The starting design is an antibody Fv set against a phage tail protein from Marinomonas, possibly just one domain of it.

Target: MRLTGKDFTLMIGDYQVRVESMNASITDNRKVVKENGIPVDYTNGDVECSGEIELNIKNFKLISAAAKSAGSWRELKPFDIGINGKVSGEEQSIELDKCLLRISDLINIDPNSNDQMKVKLPFDVTGPDFVTIDGTTYLSAHDIRDL

Starting design: VH: EVQLQQSGAELVKPGASVKLSCTASGFTRGGPYVHWVKQRPEQGLEWIGRIDAYDGDIKYDPKFQGKATITADTSSNTAYLQLSSLTSEDTAVYYCARGKKMEYWGQGTTLTVSS VL: DIVLTQSQKFMSTSVGDRVSVTCKASQNLENNVAWYQQKPGQSPKALIYSAKFRYSGVPDRFTGSGSGTDFTLTISNVQSEDLAEYFCQQSFIWPLTFGGGTKLEIK

A model of the two together, with the target as the first chain:
Amino acid sequence: MRLTGKDFTLMIGDYQVRVESMNASITDNRKVVKENGIPVDYTNGDVECSGEIELNIKNFKLISAAAKSAGSWRELKPFDIGINGKVSGEEQSIELDKCLLRISDLINIDPNSNDQMKVKLPFDVTGPDFVTIDGTTYLSAHDIRDL
Amino acid sequence: EVQLQQSGAELVKPGASVKLSCTASGFTRGGPYVHWVKQRPEQGLEWIGRIDAYDGDIKYDPKFQGKATITADTSSNTAYLQLSSLTSEDTAVYYCARGKKMEYWGQGTTLTVSS
Amino acid sequence: DIVLTQSQKFMSTSVGDRVSVTCKASQNLENNVAWYQQKPGQSPKALIYSAKFRYSGVPDRFTGSGSGTDFTLTISNVQSEDLAEYFCQQSFIWPLTFGGGTKLEIK
């Protein structure tokens, strides 16, 4: 399942960060078990959501300032995404709980680049609410009881 | 349907403290986002704060810092609101609400502060 | 703090009418507004999130609209059970804040 969004503001730390676009994908690793070609059950598997935000270098510097305020990049708390975006081309409410930026990918960003340069920052959804679409959670109560 | 059960009505004297509780049943999802909301007659709804028991983050409206203390016990799916140094201004109905957007509300607990 | 102003404290209407409850924000909220219904003697109930999307089980006659600083909850074909107080709420910036409420009476 693919999720997209455009032109929205995030609160990262105490900073308002303007994001030009977002994409994310849900990966469901449950597999169908078949007997004689007929589905009979499913294997357990992880459900993951990862994506990236795209923003200009000026707004990346605000994220850097948020990391400084937190004391280090590793101390930068995850942020929530709550937007009106698109799921399979249809406008829908999208909520991503506790999006954590991948720190190793951030290290390769040149902060002296032109302010108009676009920066893509990967993230993983780590929160227990995971993903909510049009007010309906992707995970069931059963899926999260053991976490 | 999500069920949030709040503790019973309280009648207390000025200067005392009280601890209100909110227990969830039917919730098996993670993300224990629990908000507390105050409602006085003719004053509408006032957000007190929220606890996120997943990462331990607590947010308060500055008006309630020093007055309110929000805690949670994840083993019992119970959140608490402690109100200290009670005055007549604390007489209200107190709601717990669960979910990041306050989707699910408890029945309310009436607190009366009277000498 | 973000102030949400619901300029009409009381509104009176009749069954079958169309009524609009307004909410004005002190700053741009994009779409980060919710609407709640509180019937007499009951807890608030969530109606609308993200300015315009209905929660499951909310009748189609409830419509949210607006963005930025001006938001509206419209109730078409008003029913007697719609007698309630209606609150807007913002979730953009801490602390979360509510509008002052609008009480809807049904004649």
């Amino acid at each position: 399942m693919r999720l997209t969004g455009k032109d929205f503001t995030l609160m990262i730390g105490d900073y308002q960060v303007r994001v030009e676009s977002m994409n994310a994908s849900i990966t469901d690793n449950r597999k169908v078990v078949k007997e004689n070609g007929i589905p009979v059950d499913y294997t357990n598997g992880d459900v993951e959501c990862s994506g990236e935000i795209e923003l200009n270098i000026k707004n990346f510097k605000l994220i850097s300032a948020a990391a400084k305020s937190a004391g280090s990049w590793r101390e930068l708390k995850p942020f929530d995404i709550g937007i009106n975006g698109k799921v399979s081309g249809e406008e829908q409410s999208i909520e991503l709980d506790k999006c954590l930026l991948r720190i190793s990918d951030l290290i390769n960003i040149d902060p002296n680049s032109n302010d108009q340069m676009k920066v893509k920052l990967p993230f993983d959804v780590t929160g227990p609410d995971f993903v909510t679409i049009d007010g309906t959670t992707y995970l069931s109560a059963h899926d999260i009881r053991d976490l | 349907e999500v069920q949030l059960q709040q503790s019973g009505a309280e009648l207390v004297k000025p200067g005392a403290s009280v601890k209100l509780s909110c227990t969830a049943s039917g919730f098996t999802r993670g993300g224990p986002y629990v908000h507390w909301v105050k409602q006085r007659p003719e004053q509408g709804l006032e957000w007190i704060g929220r606890i996120d028991a997943y990462d331990g983050d607590i947010k308060y409206d500055p008006k309630f810092q020093g007055k309110a203390t929000i805690t949670a016990d994840t083993s019992s799916n119970t959140a608490y609101l402690q109100l200290s140094s009670l005055t007549s201004e604390d007489t209200a109905v107190y709601y717990c609400a669960r979910g990041k957007k306050m989707e699910y509300w408890g029945q309310g607990t009436t607190l009366t502060v009277s000498s | 703090d973000i102030v949400l102003t619901q300029s009409q404290k009381f509104m009176s209407t009749s069954v079958g009418d169309r009524v609009s409850v307004t909410c004005k924000a002190s700053q741009n909220l994009e779409n980060n507004v919710a609407w709640y219904q509180q019937k007499p003697g009951q807890s608030p109930k969530a109606l609308i999130y993200s300015a315009k999307f209905r929660y499951s089980g909310v009748p189609d006659r409830f419509t949210g609209s607006g963005s930025g600083t001006d938001f509206t909850l419209t109730i078409s074909n008003v029913q007697s059970e719609d007698l309630a107080e209606y609150f807007c709420q913002q979730s953009f910036i801490w602390p979360l804040t509510f509008g002052g409420g609008t009480k809807l009476e049904i004649k």

Numbering runs sequentially along each chain, not by an antibody scheme. Binder residues are marked heavy or light; the rest are the target's. The heavy loops face a charged patch around target D80, D97, K98 and D129, while the light chain lies across strands bearing T9, N84 and S93.

Every structure and outcome here is computed by a predictive model, with nothing measured in a lab. Each candidate is compared with the template, the best design so far.

## Candidate 1: heavy G30P, light E30T and K52M

Heavy G30 grazes target P128 and D129. Light E30 hydrogen-bonds to target T9 and pairs with R18, while light K52 pairs with E91. With all three mutated, predicted binding is far weaker, and the model cannot place the antibody reliably. Removing charged partners and stiffening a loop with proline could each contribute.

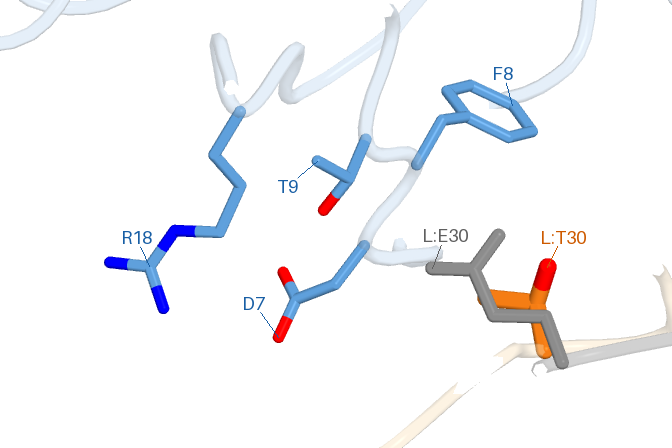
Light E30T near target F8, T9 and R18, with the old side chain gray, the new one orange and target residues blue. Dashes in these pictures mark polar contacts in a single prediction; only those that persist from model to model count as bonds in the text.

## Candidate 2: heavy G31S, light S50R

Heavy G31 only brushes target D129, and light S50 hydrogen-bonds to N84. The candidate is predicted to bind more tightly and becomes the template. Heavy S31 now offers a hydroxyl to D129, while light R50 lies along G82 and I83 and hydrogen-bonds to the G82 backbone. Both reach further than their predecessors, so either could explain the gain.

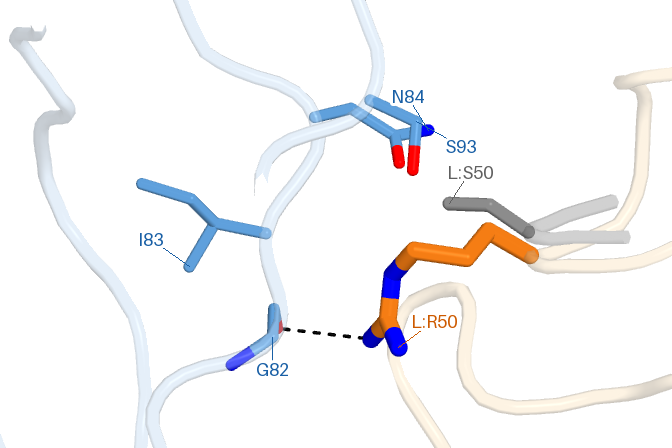
Light S50R beside target G82, I83, N84 and S93.

## Candidate 3: light I93T

Light I93, in CDR-L3, rests against target M11. Threonine here makes a poorer predicted binder. It only skims M11 and Q16, and heavy Y33 also loses packing against D97 and D129. The smaller, more polar side chain probably covers the hydrophobic methionine less well.

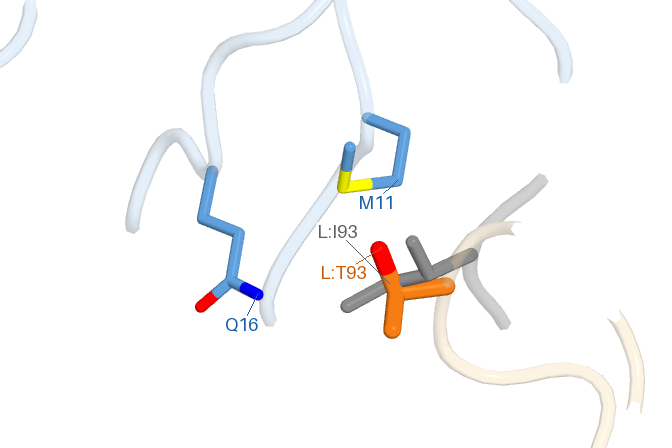
Light I93T with target M11 and Q16.

## Candidate 4: light F53I

The ring of light F53, in CDR-L2, spans target N84, Q92 and S93. The mutant is much less likely to bind, by the model. Isoleucine keeps only S93, and heavy K101 loses its salt bridge to E95, which light R50 takes up. Hydrophobicity alone seems insufficient: a broad, flat ring may be needed to cover these strands.

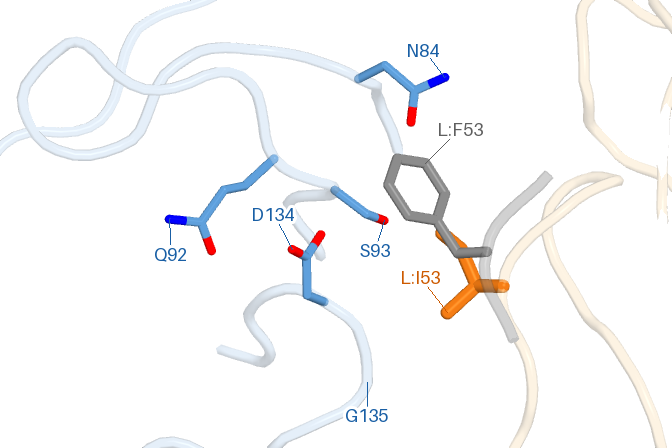
Light F53I among target N84, Q92 and S93.

## Candidate 5: heavy K100R, light N32Y

Heavy K100, in CDR-H3, forms salt bridges with target D80 and D97; light N32 scarcely reaches G82. Predicted binding becomes much weaker, with no trustworthy pose to inspect. Arginine preserves the charge, so crowding by its wider tip or by the tyrosine is plausible, but the two cannot be separated.

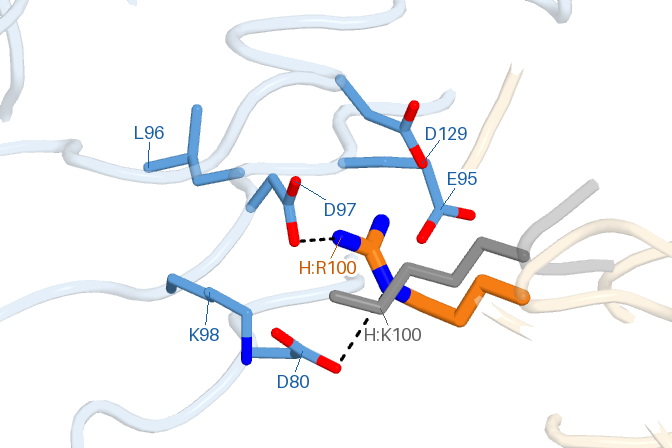
Heavy K100R near target D80, E95 and D97.

## Candidate 6: heavy Y33S, light F53Q

Heavy Y33 hydrogen-bonds to target D97 and leans on D129, and light F53 covers N84, Q92 and S93. This is a far poorer predicted binder, and its placement is uncertain. Each chain gives up an aromatic ring. Candidate 4 suggests the light mutation could be enough, leaving the serine's share unknown.

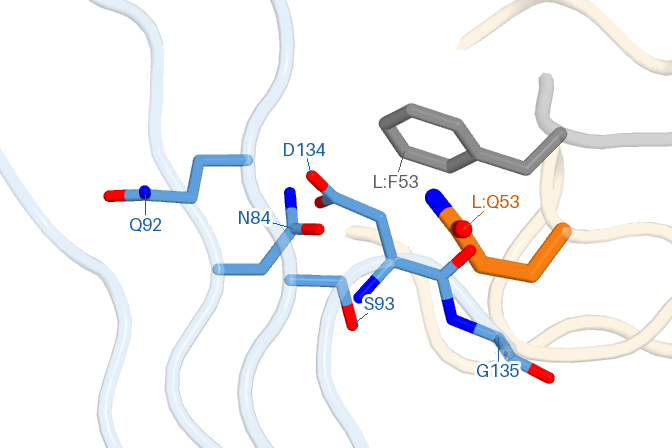
Light F53Q near target N84, Q92 and S93.

## Candidate 7: heavy K101Y, light E30Q and R50V

Heavy K101 pairs with target E95, light E30 engages F8, T9 and R18, and light R50 follows G82 and I83. The candidate is predicted to bind far more weakly, and no convincing complex emerges. All three mutations remove a charge at the interface, which may together cost too much polar contact.

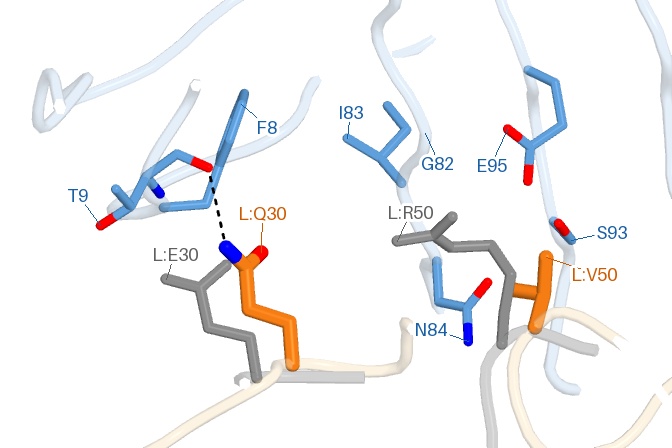
Light E30Q and R50V with target F8, T9, G82, I83 and E95.

## Candidate 8: light W94Y

Light W94, in CDR-L3, has no persistent contact with the target. With tyrosine, predicted binding is stronger, and this becomes the template. Light Y94 makes no steady contact either, but the heavy chain's contacts shift: heavy Y33 moves its hydrogen bond from target D97 to D80, heavy Y54 meets K98, and heavy D57 pairs with K77. The effect is presumably indirect, perhaps through how the smaller ring lets the chains settle together.

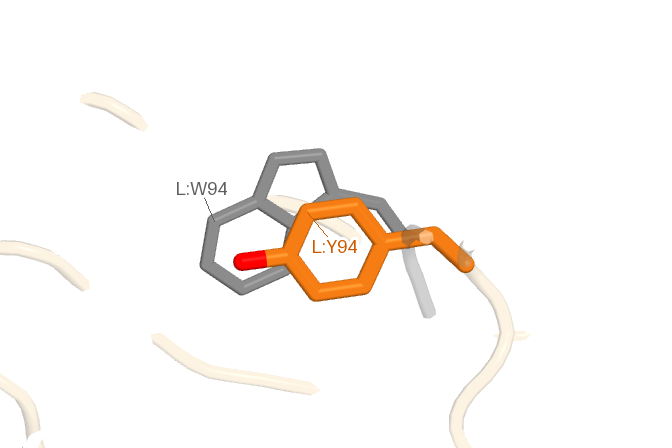
Light W94Y, with no target residue close enough to draw.

## Candidate 9: heavy S31K, light Y49N and F53K

Heavy S31 hydrogen-bonds through its backbone to target D129. Light Y49, a framework residue, touches S93 and bonds to the backbone of D134 and G135, while light F53 covers the neighboring strands. The model finds this candidate much less likely to bind and gives it no dependable pose. Losing both light-chain rings probably strips the surface around S93, though the heavy mutation may add to the cost.

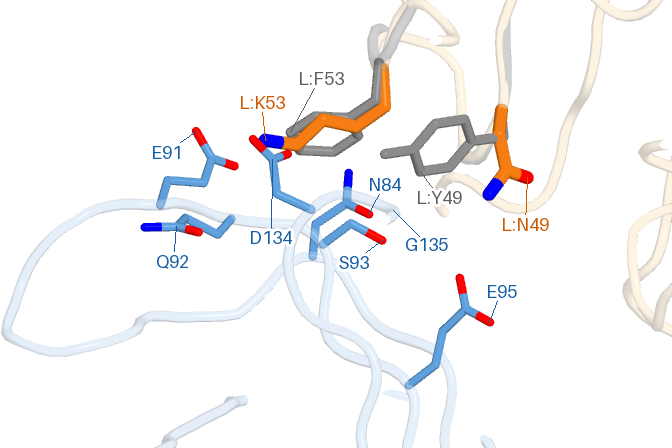
Light F53K and Y49N, laid onto the earlier design's pose, near target N84, S93, D134 and G135.

## Candidate 10: heavy Y54F, light F92W

Heavy Y54 sits against target K98 and P128, and light F92 against T9. Predicted binding is weaker. Heavy F54 keeps the same neighbors and light W92 extends to M11 and Q16, but the heavy Y33 bond to D80 and the heavy D57 pairing with K77 disappear. Wider local contact may thus come at a price elsewhere, though neither mutation is isolated.

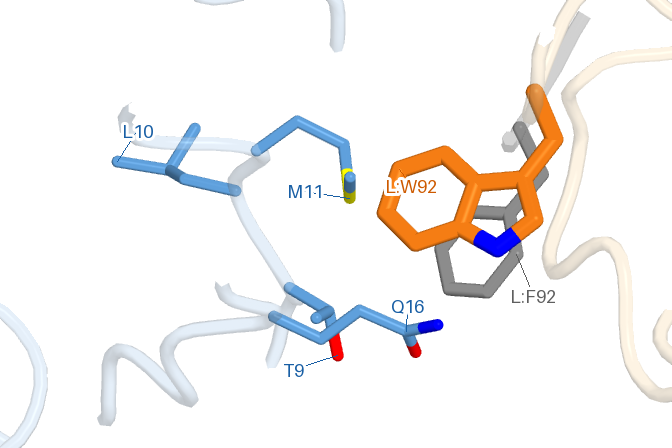
Light F92W beside target T9, M11 and Q16.

## Candidate 11: light N31S

Light N31, in CDR-L1, lies against target N84. Predicted binding is essentially unchanged, and the template stays. Serine hydrogen-bonds to N84, and light E30 regains a salt bridge with R18. Either small polar residue appears to serve here.

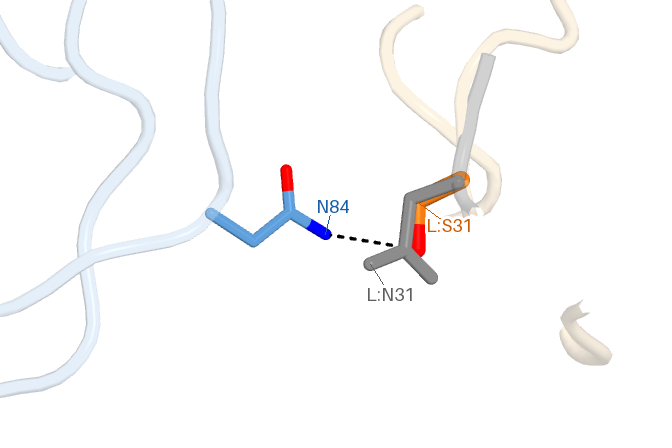
Light N31S next to target N84.

## Candidate 12: light E30P and K52R

Light E30 contacts target F8 and hydrogen-bonds to the side chain and backbone of T9; light K52 pairs with E91. The result is a much poorer predicted binder. Light R52 preserves the salt bridge, whereas light P30 merely grazes T9. Proline, with neither a polar side chain nor a backbone NH, is therefore the likelier cause.

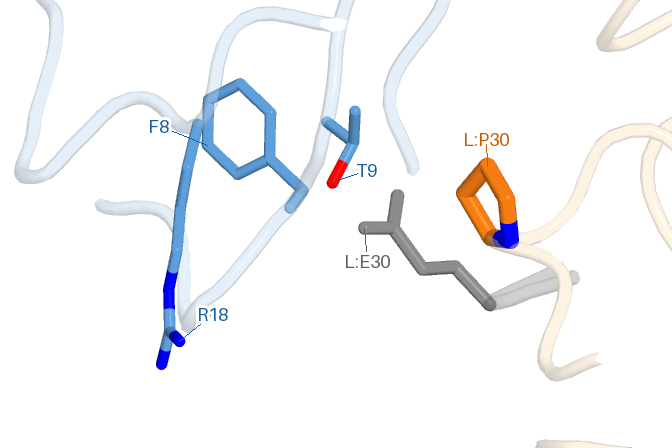
Light E30P near target F8, T9 and R18.

## Candidate 13: heavy D52S

Heavy D52, in CDR-H2, forms a salt bridge with target K98. After this single mutation, the design is predicted to bind far more weakly, and the model no longer settles on a pose. Serine is short and neutral, so the likely explanation is that K98 needs a carboxylate at this spot.

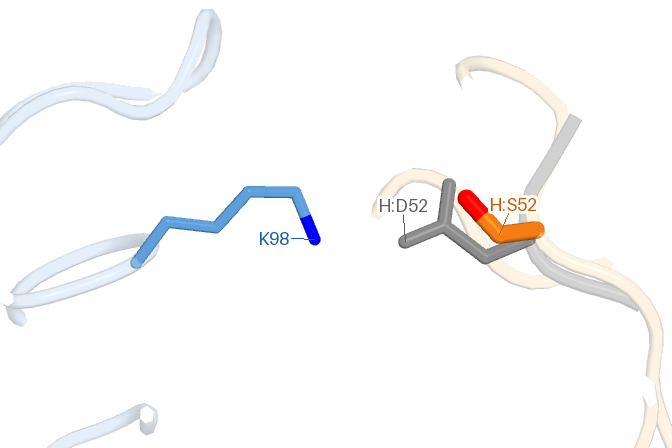
Heavy D52S, laid onto the earlier design's pose, with target K98.

## Candidate 14: heavy T28D and G30R, light Y49L

Heavy T28 touches target A141, and heavy G30 brushes P128, D129 and I144. Light Y49 contacts S93 and the backbone of D134 and G135. The candidate is about as likely to bind as the template, by the model, and is not carried forward. Heavy D28 keeps A141, heavy R30 rests on I144, and light L49 trades hydrogen bonds for packing against S93 and D134. Gains and losses may cancel.

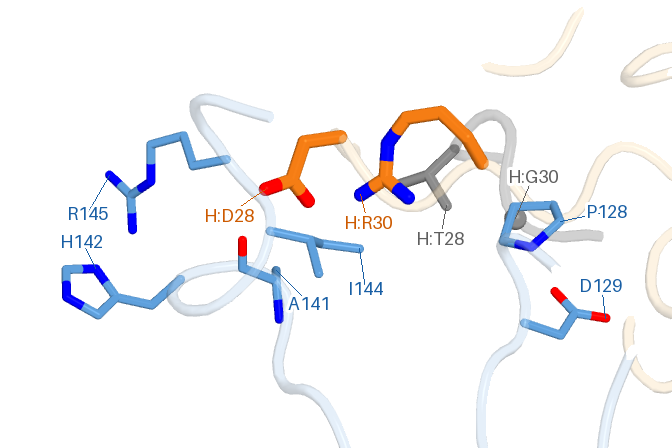
Heavy G30R and T28D near target P128, D129, A141 and I144.

## Candidate 15: heavy G30R, light Y49L and S91D

Heavy G30 and light Y49 start from the contacts just described, and light S91, in CDR-L3, has no lasting target partner. This combination is a better predicted binder and becomes the template. Light L49 again meets S93 and D134, heavy R30 only skims D129 and I144, and light D91 has no steady contact. Heavy Y33 gains a hydrogen bond to K98, while heavy D55 loses its pairing there. Comparison with candidate 14 points to adding light D91 or retaining heavy T28, but the contacts offer no clear explanation.

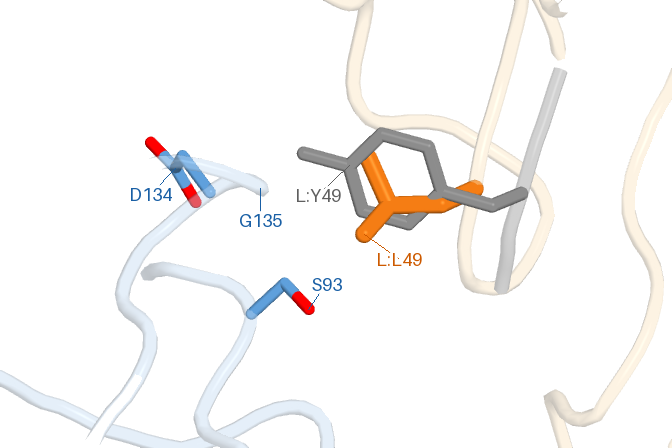
Light Y49L beside target S93, D134 and G135.

## Candidate 16: heavy Y33F and K101R, light F53L

Heavy Y33 hydrogen-bonds to target D97 and K98, heavy K101 pairs with E95, and light F53 covers N84, E91, Q92 and S93. The mutant is predicted to bind more weakly. Heavy R101 keeps the salt bridge, but heavy F33, lacking a hydroxyl, loses steady contact, and light L53 touches only S93 and D134. The missing hydroxyl and the missing ring are both plausible causes.

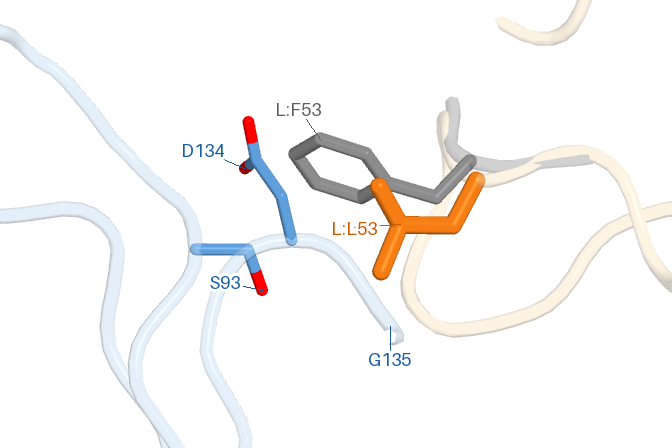
Light F53L, with the old binder laid onto the new pose, near target S93, D134 and G135.

## What the target asks of a binder

The best design is candidate 15, a far better predicted binder than the start, with a confidently modelled interface. It carries heavy G30R and G31S, and light Y49L, S50R, S91D and W94Y.

Final design: VH: EVQLQQSGAELVKPGASVKLSCTASGFTRRSPYVHWVKQRPEQGLEWIGRIDAYDGDIKYDPKFQGKATITADTSSNTAYLQLSSLTSEDTAVYYCARGKKMEYWGQGTTLTVSS VL: DIVLTQSQKFMSTSVGDRVSVTCKASQNLENNVAWYQQKPGQSPKALILRAKFRYSGVPDRFTGSGSGTDFTLTISNVQSEDLAEYFCQQDFIYPLTFGGGTKLEIK

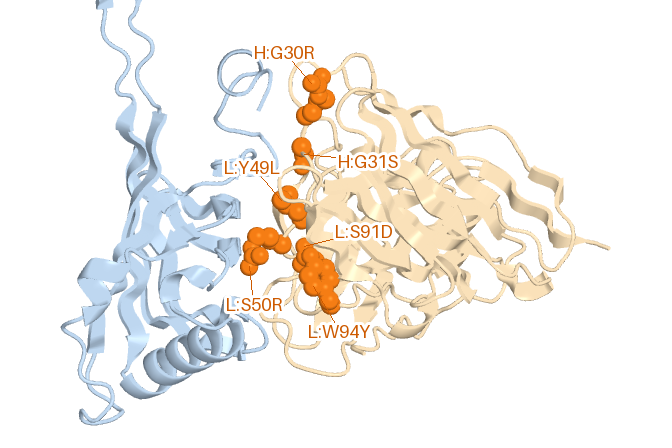
The final complex, with the target pale blue, the binder pale orange and side chains that differ from the start as orange spheres.

On the heavy side, the predictions favor complementary charge, most clearly an acid at heavy 52 for target K98. Heavy K100 and K101 meet the acidic D80, D97 and E95, while hydroxyls at heavy 31 and 33 reach D129, D97 and K98. These four positions change only alongside others, so their individual weight is less certain.

On the light side, single mutations favor an aromatic ring at light 53 over target N84, Q92 and S93, a hydrophobic side chain at light 93 near M11, and tyrosine over tryptophan at light 94. Combined mutations support glutamate at light 30 for T9 and arginine at light 50 along G82 and I83. Light 31 accepts asparagine or serine, and light 49 can take leucine.

The predictions argue against neutralizing heavy D52, giving up the light F53 ring, putting proline at light 30, or stripping several interface charges at once. Added bulk or extra contacts are no guarantee of stronger predicted binding when the surrounding polar network shifts.